# A minibinder against a DUF2513 domain-containing protein

The target was a DUF2513 domain-containing protein from Alphaproteobacteria.

Target sequence: MTDSASVRVAETGDVYTISLDTLRGIKVRRDMEMVRKVMLAIEAKTDLTPREIKIDGEDDLVVGHHIELLFAAGMIDGLESRVIGRPYAFILVRDLTWEGHDFVASLKNDTVWNQLKTKLSAAELASLPLSVIKSVATAAVEHWAKTRLGL

Starting binder sequence: SRREFAEMLYRAAERYDKHVHNVGSEDGPRYAREFVDLIEELLERFGDYPEVRRIRRAYRRYRRERTLEALVALGNVAWYVLQRLQ

The predicted pose of the binder on its target:
Amino acid sequence: MTDSASVRVAETGDVYTISLDTLRGIKVRRDMEMVRKVMLAIEAKTDLTPREIKIDGEDDLVVGHHIELLFAAGMIDGLESRVIGRPYAFILVRDLTWEGHDFVASLKNDTVWNQLKTKLSAAELASLPLSVIKSVATAAVEHWAKTRLGL
Amino acid sequence: SRREFAEMLYRAAERYDKHVHNVGSEDGPRYAREFVDLIEELLERFGDYPEVRRIRRAYRRYRRERTLEALVALGNVAWYVLQRLQ
């Protein structure tokens, strides 16, 4: 099965494959380092205008796919759009949701972040439901806070 | 003709694409206006085509609400229709 969509331009007779051609052969796997980078970038956004989020030095397709995953997981508030050259939803990002803010707070804690990377294998980080990872991160933040306060 | 319809719809989708990449910039409103202008022309010239029914409904919503959300809905419908002409 192809992931292509085509538009025939009758003037020239050419058939154009729209949006899906640019992603042919590309498989983007969830990467928790990229999840963290994306959420930090959105948190740093200073305005509420929905727009494309880009991260310097990162592949736009990889960034966009992680935004789509986080949007589907309820972590990002925004507008779902189609654009020429992409096979799936393009998200104009407004802000993190309430749950997204809680999650990024956990990911910003270096102790918690390091514990996630140490305690979970790369395969588990890539495949466990984000809700499970969020729950574990929340528990780790609670433990970190209790330890810091001597409780 | 259906060729002309498809060509005009592609041009509109192209302007919409430029708009979504430029939301928040000085050029964003211009691309949005160009997109809407092409949609208006398309509805005038091809208004009796069954394919434009969804486009007309989304366009009327945009004219009534005049929000980014309604504009994005119109752009999504335009893209949806364009994809199905293949």

All structures and changes in binding described here came from computation, not from experiment.

## The margins of the interface

The first candidate, L9A+E44R, changed binder residues Leu9 in helix 1 and Glu44 in helix 2, neither of which kept steady contact with the target. It gave a predicted gain and became the parent, the design on which further substitutions were made. The new residues made no steady contact either, but the pose shifted: binder Tyr10 settled against target Ile84, while binder Asp17 lost its hydrogen bond to the Ile84 backbone. The benefit was probably indirect and could not be assigned to either substitution.

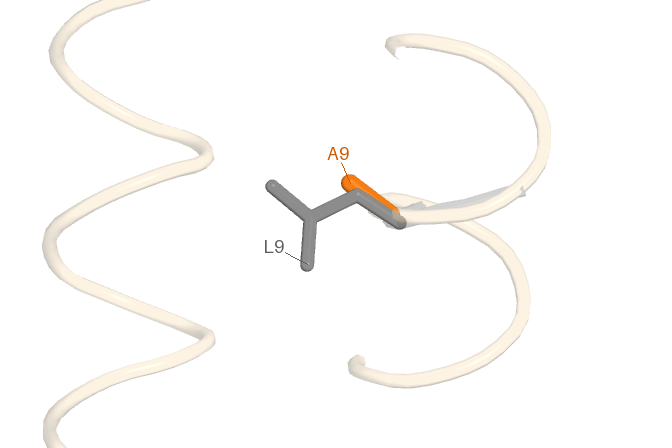
L9A, with the old side chain gray and the new one orange; target residues, blue in close-ups, are too distant to appear here. Each close-up shows one of several predicted models, with close polar atoms joined by dashes; the description keeps to bonds found in a majority of the models.

## Helix 4 and the target strand

E7M+E69K replaced binder Glu7, which had no lasting target contact, and Glu69 in helix 4, which lay against target Leu79 and formed a salt bridge with target Arg94. The pair was predicted to bind far worse and was dropped. No reliable pose emerged. Lysine beside arginine could have been repulsive, but this candidate did not separate the two substitutions.

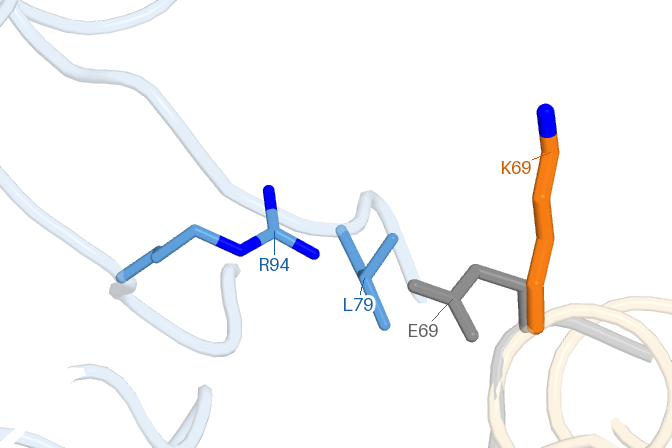
E69K beside target Leu79 and Arg94.

Binder Asn76, changed in N76Y, hydrogen-bonded to the backbone of target Glu80 and Arg82 and touched Ser81 between them. The result was a large predicted loss, and the parent stayed. The binder could not be placed with confidence. A small amide pairs well with exposed backbone, and the much larger tyrosine probably could neither fit nor reproduce those bonds.

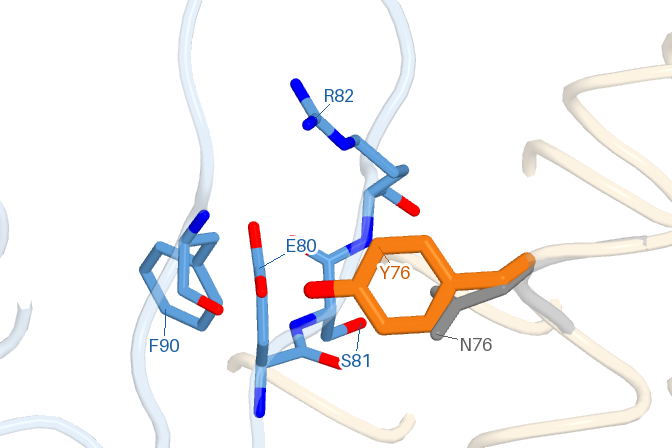
N76Y with target Glu80, Ser81, Arg82 and Phe90.

## The Ile84 loop and the neighboring hydrophobic patch

A13L enlarged binder Ala13, a helix 1 residue that only grazed target Ile84. It was predicted to stabilize the complex and was carried forward. Leu13 packed against Ile84, and binder Glu14 now did too. Leucine likely supplied the reach to cover a hydrophobic side chain that alanine had left exposed.

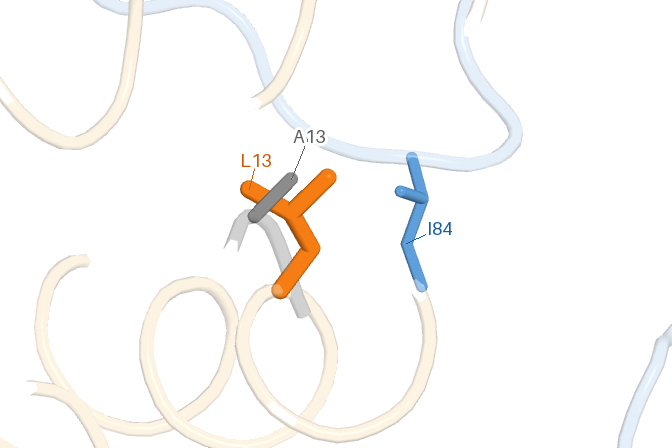
A13L next to target Ile84.

E14Y put an aromatic ring in place of binder Glu14, which rested on target Ile84. This was expected to hurt badly, so glutamate was retained. With no trustworthy pose, there were no contacts to explain the result, though a rigid ring may have crowded the target loop.

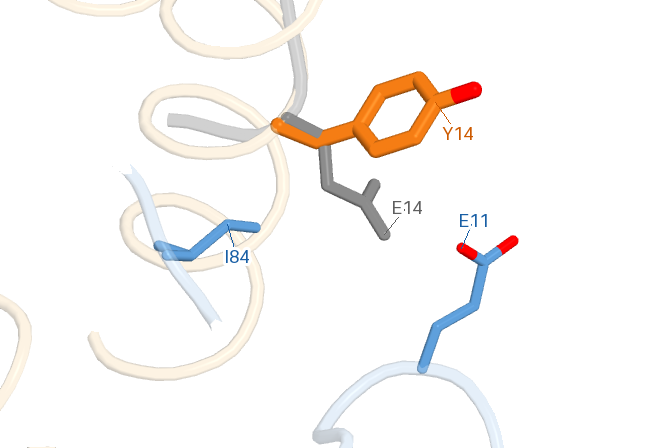
E14Y with target Glu11 and Ile84.

Further along helix 1, V20M altered binder Val20, which sat on the target strand residues Phe90 and Leu92. The candidate was predicted to bind better and became the parent. Met20 kept both contacts and also reached target Val83. Elsewhere, binder Tyr16 met target Val83, binder Leu68 met target Leu92, and binder Asn76 hydrogen-bonded to target Ser81, although binder Val72 drew away from target Leu79 and Ser81. The longer, flexible methionine probably fitted this hydrophobic patch more closely.

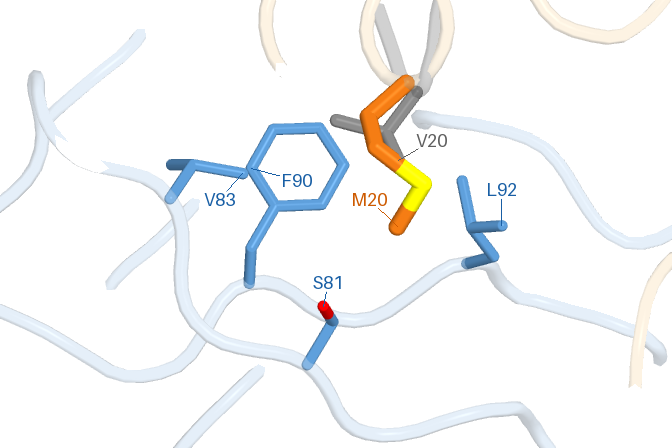
V20M among target Ser81, Val83, Phe90 and Leu92.

L13G+L68P exchanged two binder leucines: Leu13, on target Ile84, and Leu68, on target Pro50, Leu79 and Leu92. A large predicted loss left the parent in place. No dependable model of the complex was obtained. Glycine has no side chain to pack, and proline lacks the backbone hydrogen that helices use for bonding, so either could have cost both contact and helical stability.

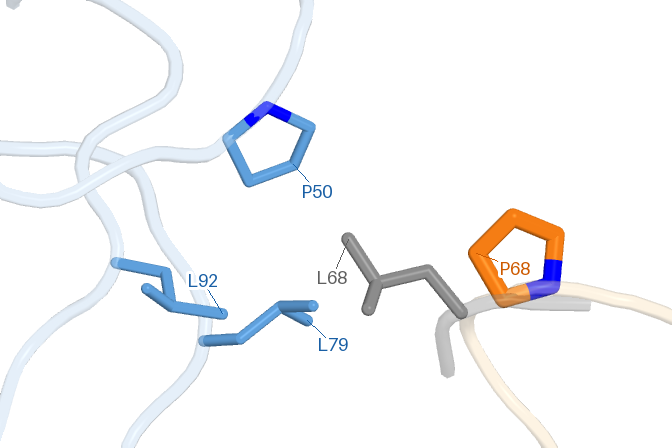
L68P with target Pro50, Leu79 and Leu92.

Y10F removed the hydroxyl from binder Tyr10, another neighbor of target Ile84. It was predicted to be harmless but brought no advantage, and tyrosine stayed. Phe10 still lay against Ile84, suggesting that the ring made this contact and the hydroxyl added little.

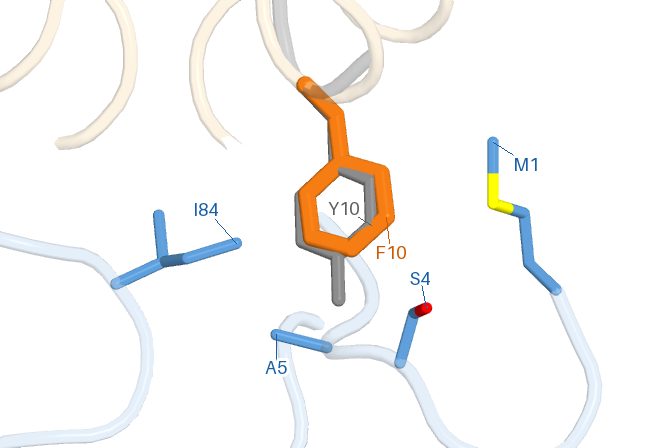
Y10F near target Met1, Ser4, Ala5 and Ile84.

L13R placed a charged side chain where binder Leu13 covered target Ile84. It was predicted to destabilize the complex severely and was not kept. Arg13 still touched Ile84, but the pose moved, and binder Glu14, Tyr16 and Leu68 lost their packing against target Ile84, Val83 and Leu92, respectively. Arginine was probably too long and polar for a site that suited leucine.

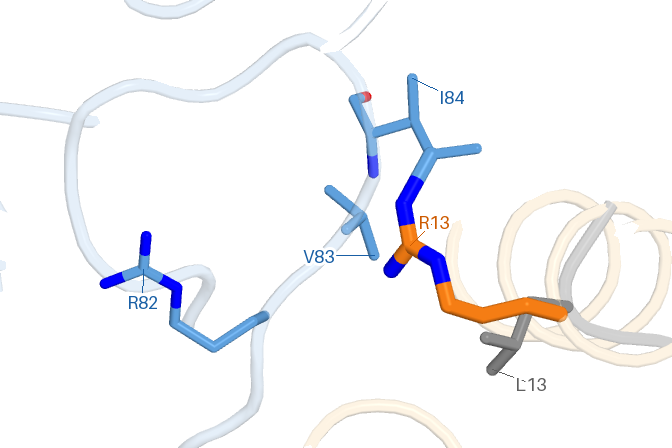
L13R alongside target Arg82, Val83 and Ile84.

## The polar contacts of helix 1

In H21K, lysine replaced binder His21, which hydrogen-bonded to target Glu52 and leaned on target Phe90. This candidate was predicted to bind much worse, and histidine remained. Lys21 kept the Phe90 contact but lost the hydrogen bond and lay close to target Arg86. Although the nearby glutamate might seem to invite a positive charge, repulsion from the arginine and the missing bond probably outweighed any attraction.

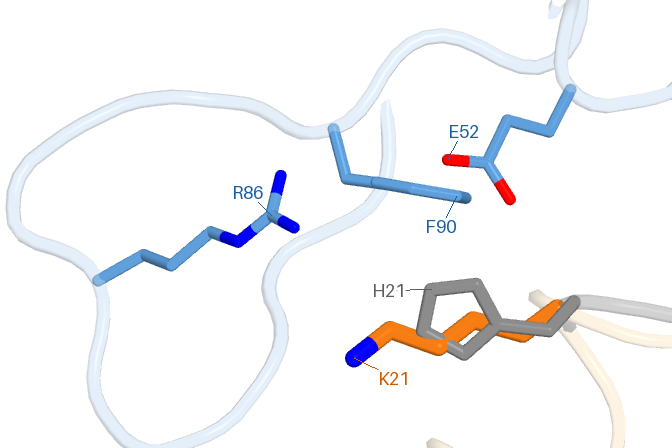
H21K with target Glu52, Arg86 and Phe90.

E14N+Y16W changed binder Glu14, which touched target Ile84, and binder Tyr16, which hydrogen-bonded to target Ser81 and packed against Val83. Together they were predicted to be very harmful, and neither was adopted. Trp16 bonded to Ser81 and also to the target Arg82 backbone, but gave up Val83. Asn14 scarcely reached Ile84, and binder Leu68 lost target Leu92. The added hydrogen bond apparently did not repay the lost packing, though each substitution's share was unknown.

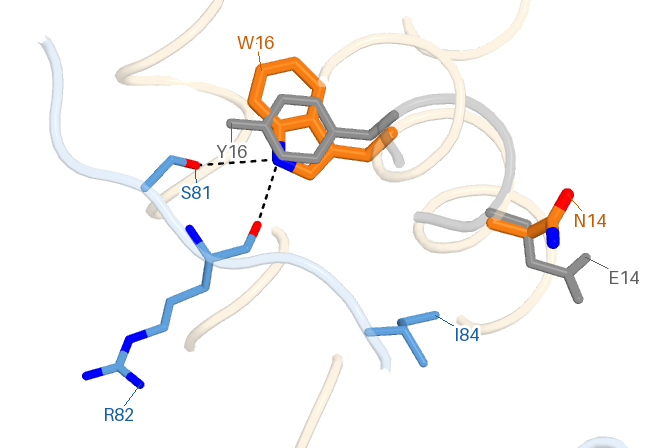
Y16W and E14N with target Ser81, Arg82 and Ile84.

D17N neutralized binder Asp17, which only brushed target Val83, Ile84 and Gly85. The substitution was expected to help, and this candidate became the parent. Asn17 packed against Val83 and hydrogen-bonded to the Ile84 backbone. The pose shifted, parting binder Met20 from Val83 and breaking the bond from binder Asn76 to the target Glu80 backbone. An amide can both donate and accept hydrogen bonds and is easier to bury than a carboxylate, which may explain its better fit to this loop.

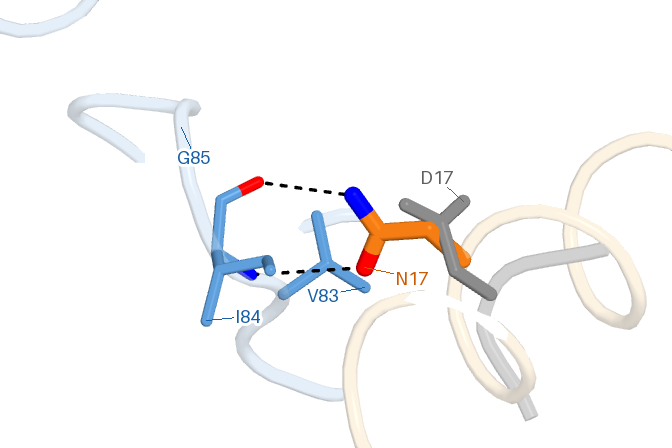
D17N beside target Val83, Ile84 and Gly85.

## Both helices along the strand and loop

V72P changed binder Val72, a helix 4 residue in only glancing contact with target Leu79, Glu80, Ser81 and Leu92. The predicted loss was large, and valine was kept. The candidate had no convincing pose. Since valine offered little direct contact, the likelier cause was proline distorting the helix that held binder Leu68, Asn76 and Trp79.

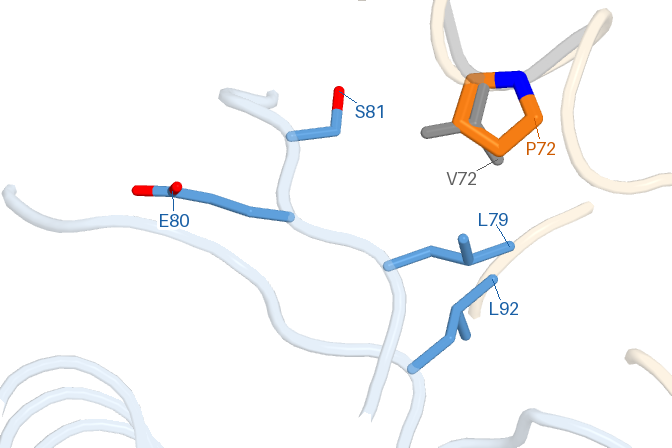
V72P with target Leu79, Glu80, Ser81 and Leu92.

E69D+W79E shortened binder Glu69, the partner of target Leu79 and Arg94, and replaced binder Trp79, which spanned target Arg82, Val83 and Ile84 and hydrogen-bonded to the Val83 backbone. The combination was predicted to destabilize the complex greatly and was set aside. Asp69 kept Leu79 but lost the salt bridge, and binder Glu79 touched only Arg82. Binder Tyr80 also lost its contact with Arg82, although Met20 regained target Val83 and Asn76 its bond to target Glu80. Removing the broad indole ring from the loop was a plausible cause, but it was not tested alone.

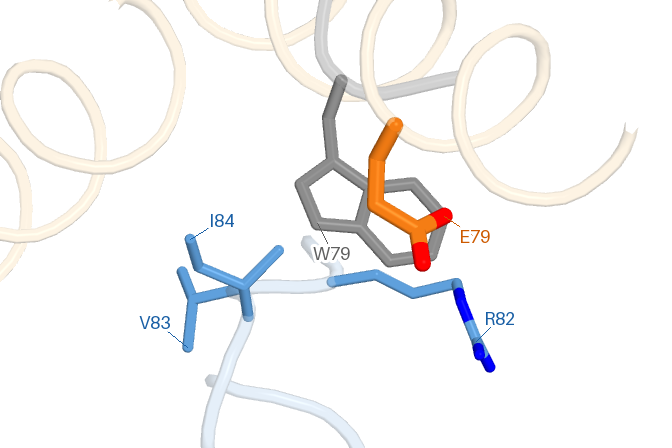
W79E against target Arg82, Val83 and Ile84.

N17R lengthened binder Asn17, which lay on target Val83 and bonded to the Ile84 backbone. It was expected to hurt considerably, so the parent was unchanged. No pose could be assigned reliably. Taken with aspartate, arginine suggested that this position preferred a compact, neutral side chain to a charge of either sign.

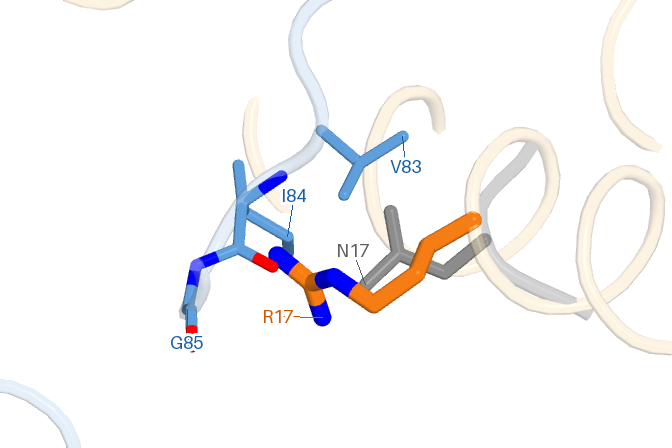
N17R near target Val83, Ile84 and Gly85.

E69K, now on its own, reversed the charge of binder Glu69, which still touched target Leu79 and paired with target Arg94. Predicted binding was essentially unchanged, and the parent kept glutamate. Lys69 held the Leu79 contact without the salt bridge, so that bridge appeared dispensable here. This pointed toward W79E as the problem in E69D+W79E. The loss with E7M+E69K might have reflected E7M, the combination, or a less tolerant earlier parent.

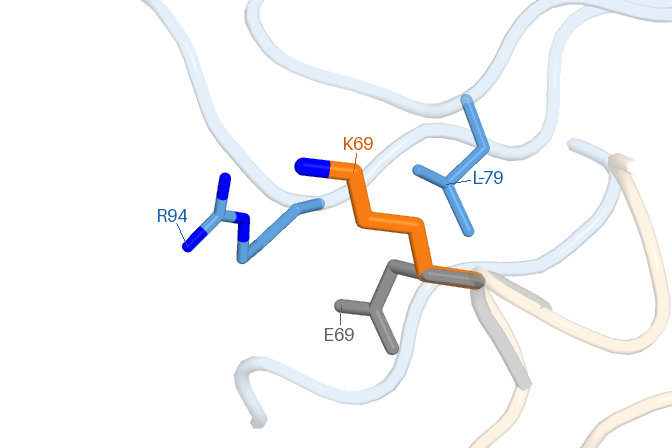
E69K with target Leu79 and Arg94.

## The whole interface

The best design was the D17N candidate, which carried L9A+A13L+D17N+V20M+E44R. Its interface was modelled with confidence, and it was predicted to bind far better than the starting binder.

Final binder sequence: SRREFAEMAYRALERYNKHMHNVGSEDGPRYAREFVDLIEELLRRFGDYPEVRRIRRAYRRYRRERTLEALVALGNVAWYVLQRLQ

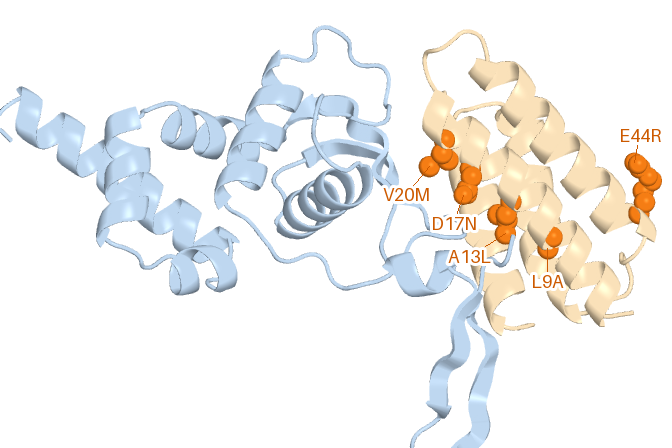
The final complex, with the target pale blue, the binder pale orange and the side chains that differ from the start as orange spheres.

The predictions favored nonpolar cover for two target surfaces. At the Val83 and Ile84 loop, that meant leucine at binder position 13 and either tyrosine or phenylalanine at 10, alongside Tyr16 and Trp79, which were changed only in pairs. On the strands bearing target Leu79, Phe90 and Leu92, it meant methionine at binder position 20, with Leu68 retained.

Among the binder's polar contacts, the predictions favored compact, neutral side chains: asparagines at 17 and 76 for the target backbone, and histidine at 21 for target Glu52 and Phe90. Position 69 accepted either glutamate or lysine in the best design, both of which reached target Leu79. The predictions disfavored long positive side chains at binder positions 13, 17 and 21, tyrosine at 14 or 76, and proline within helix 4.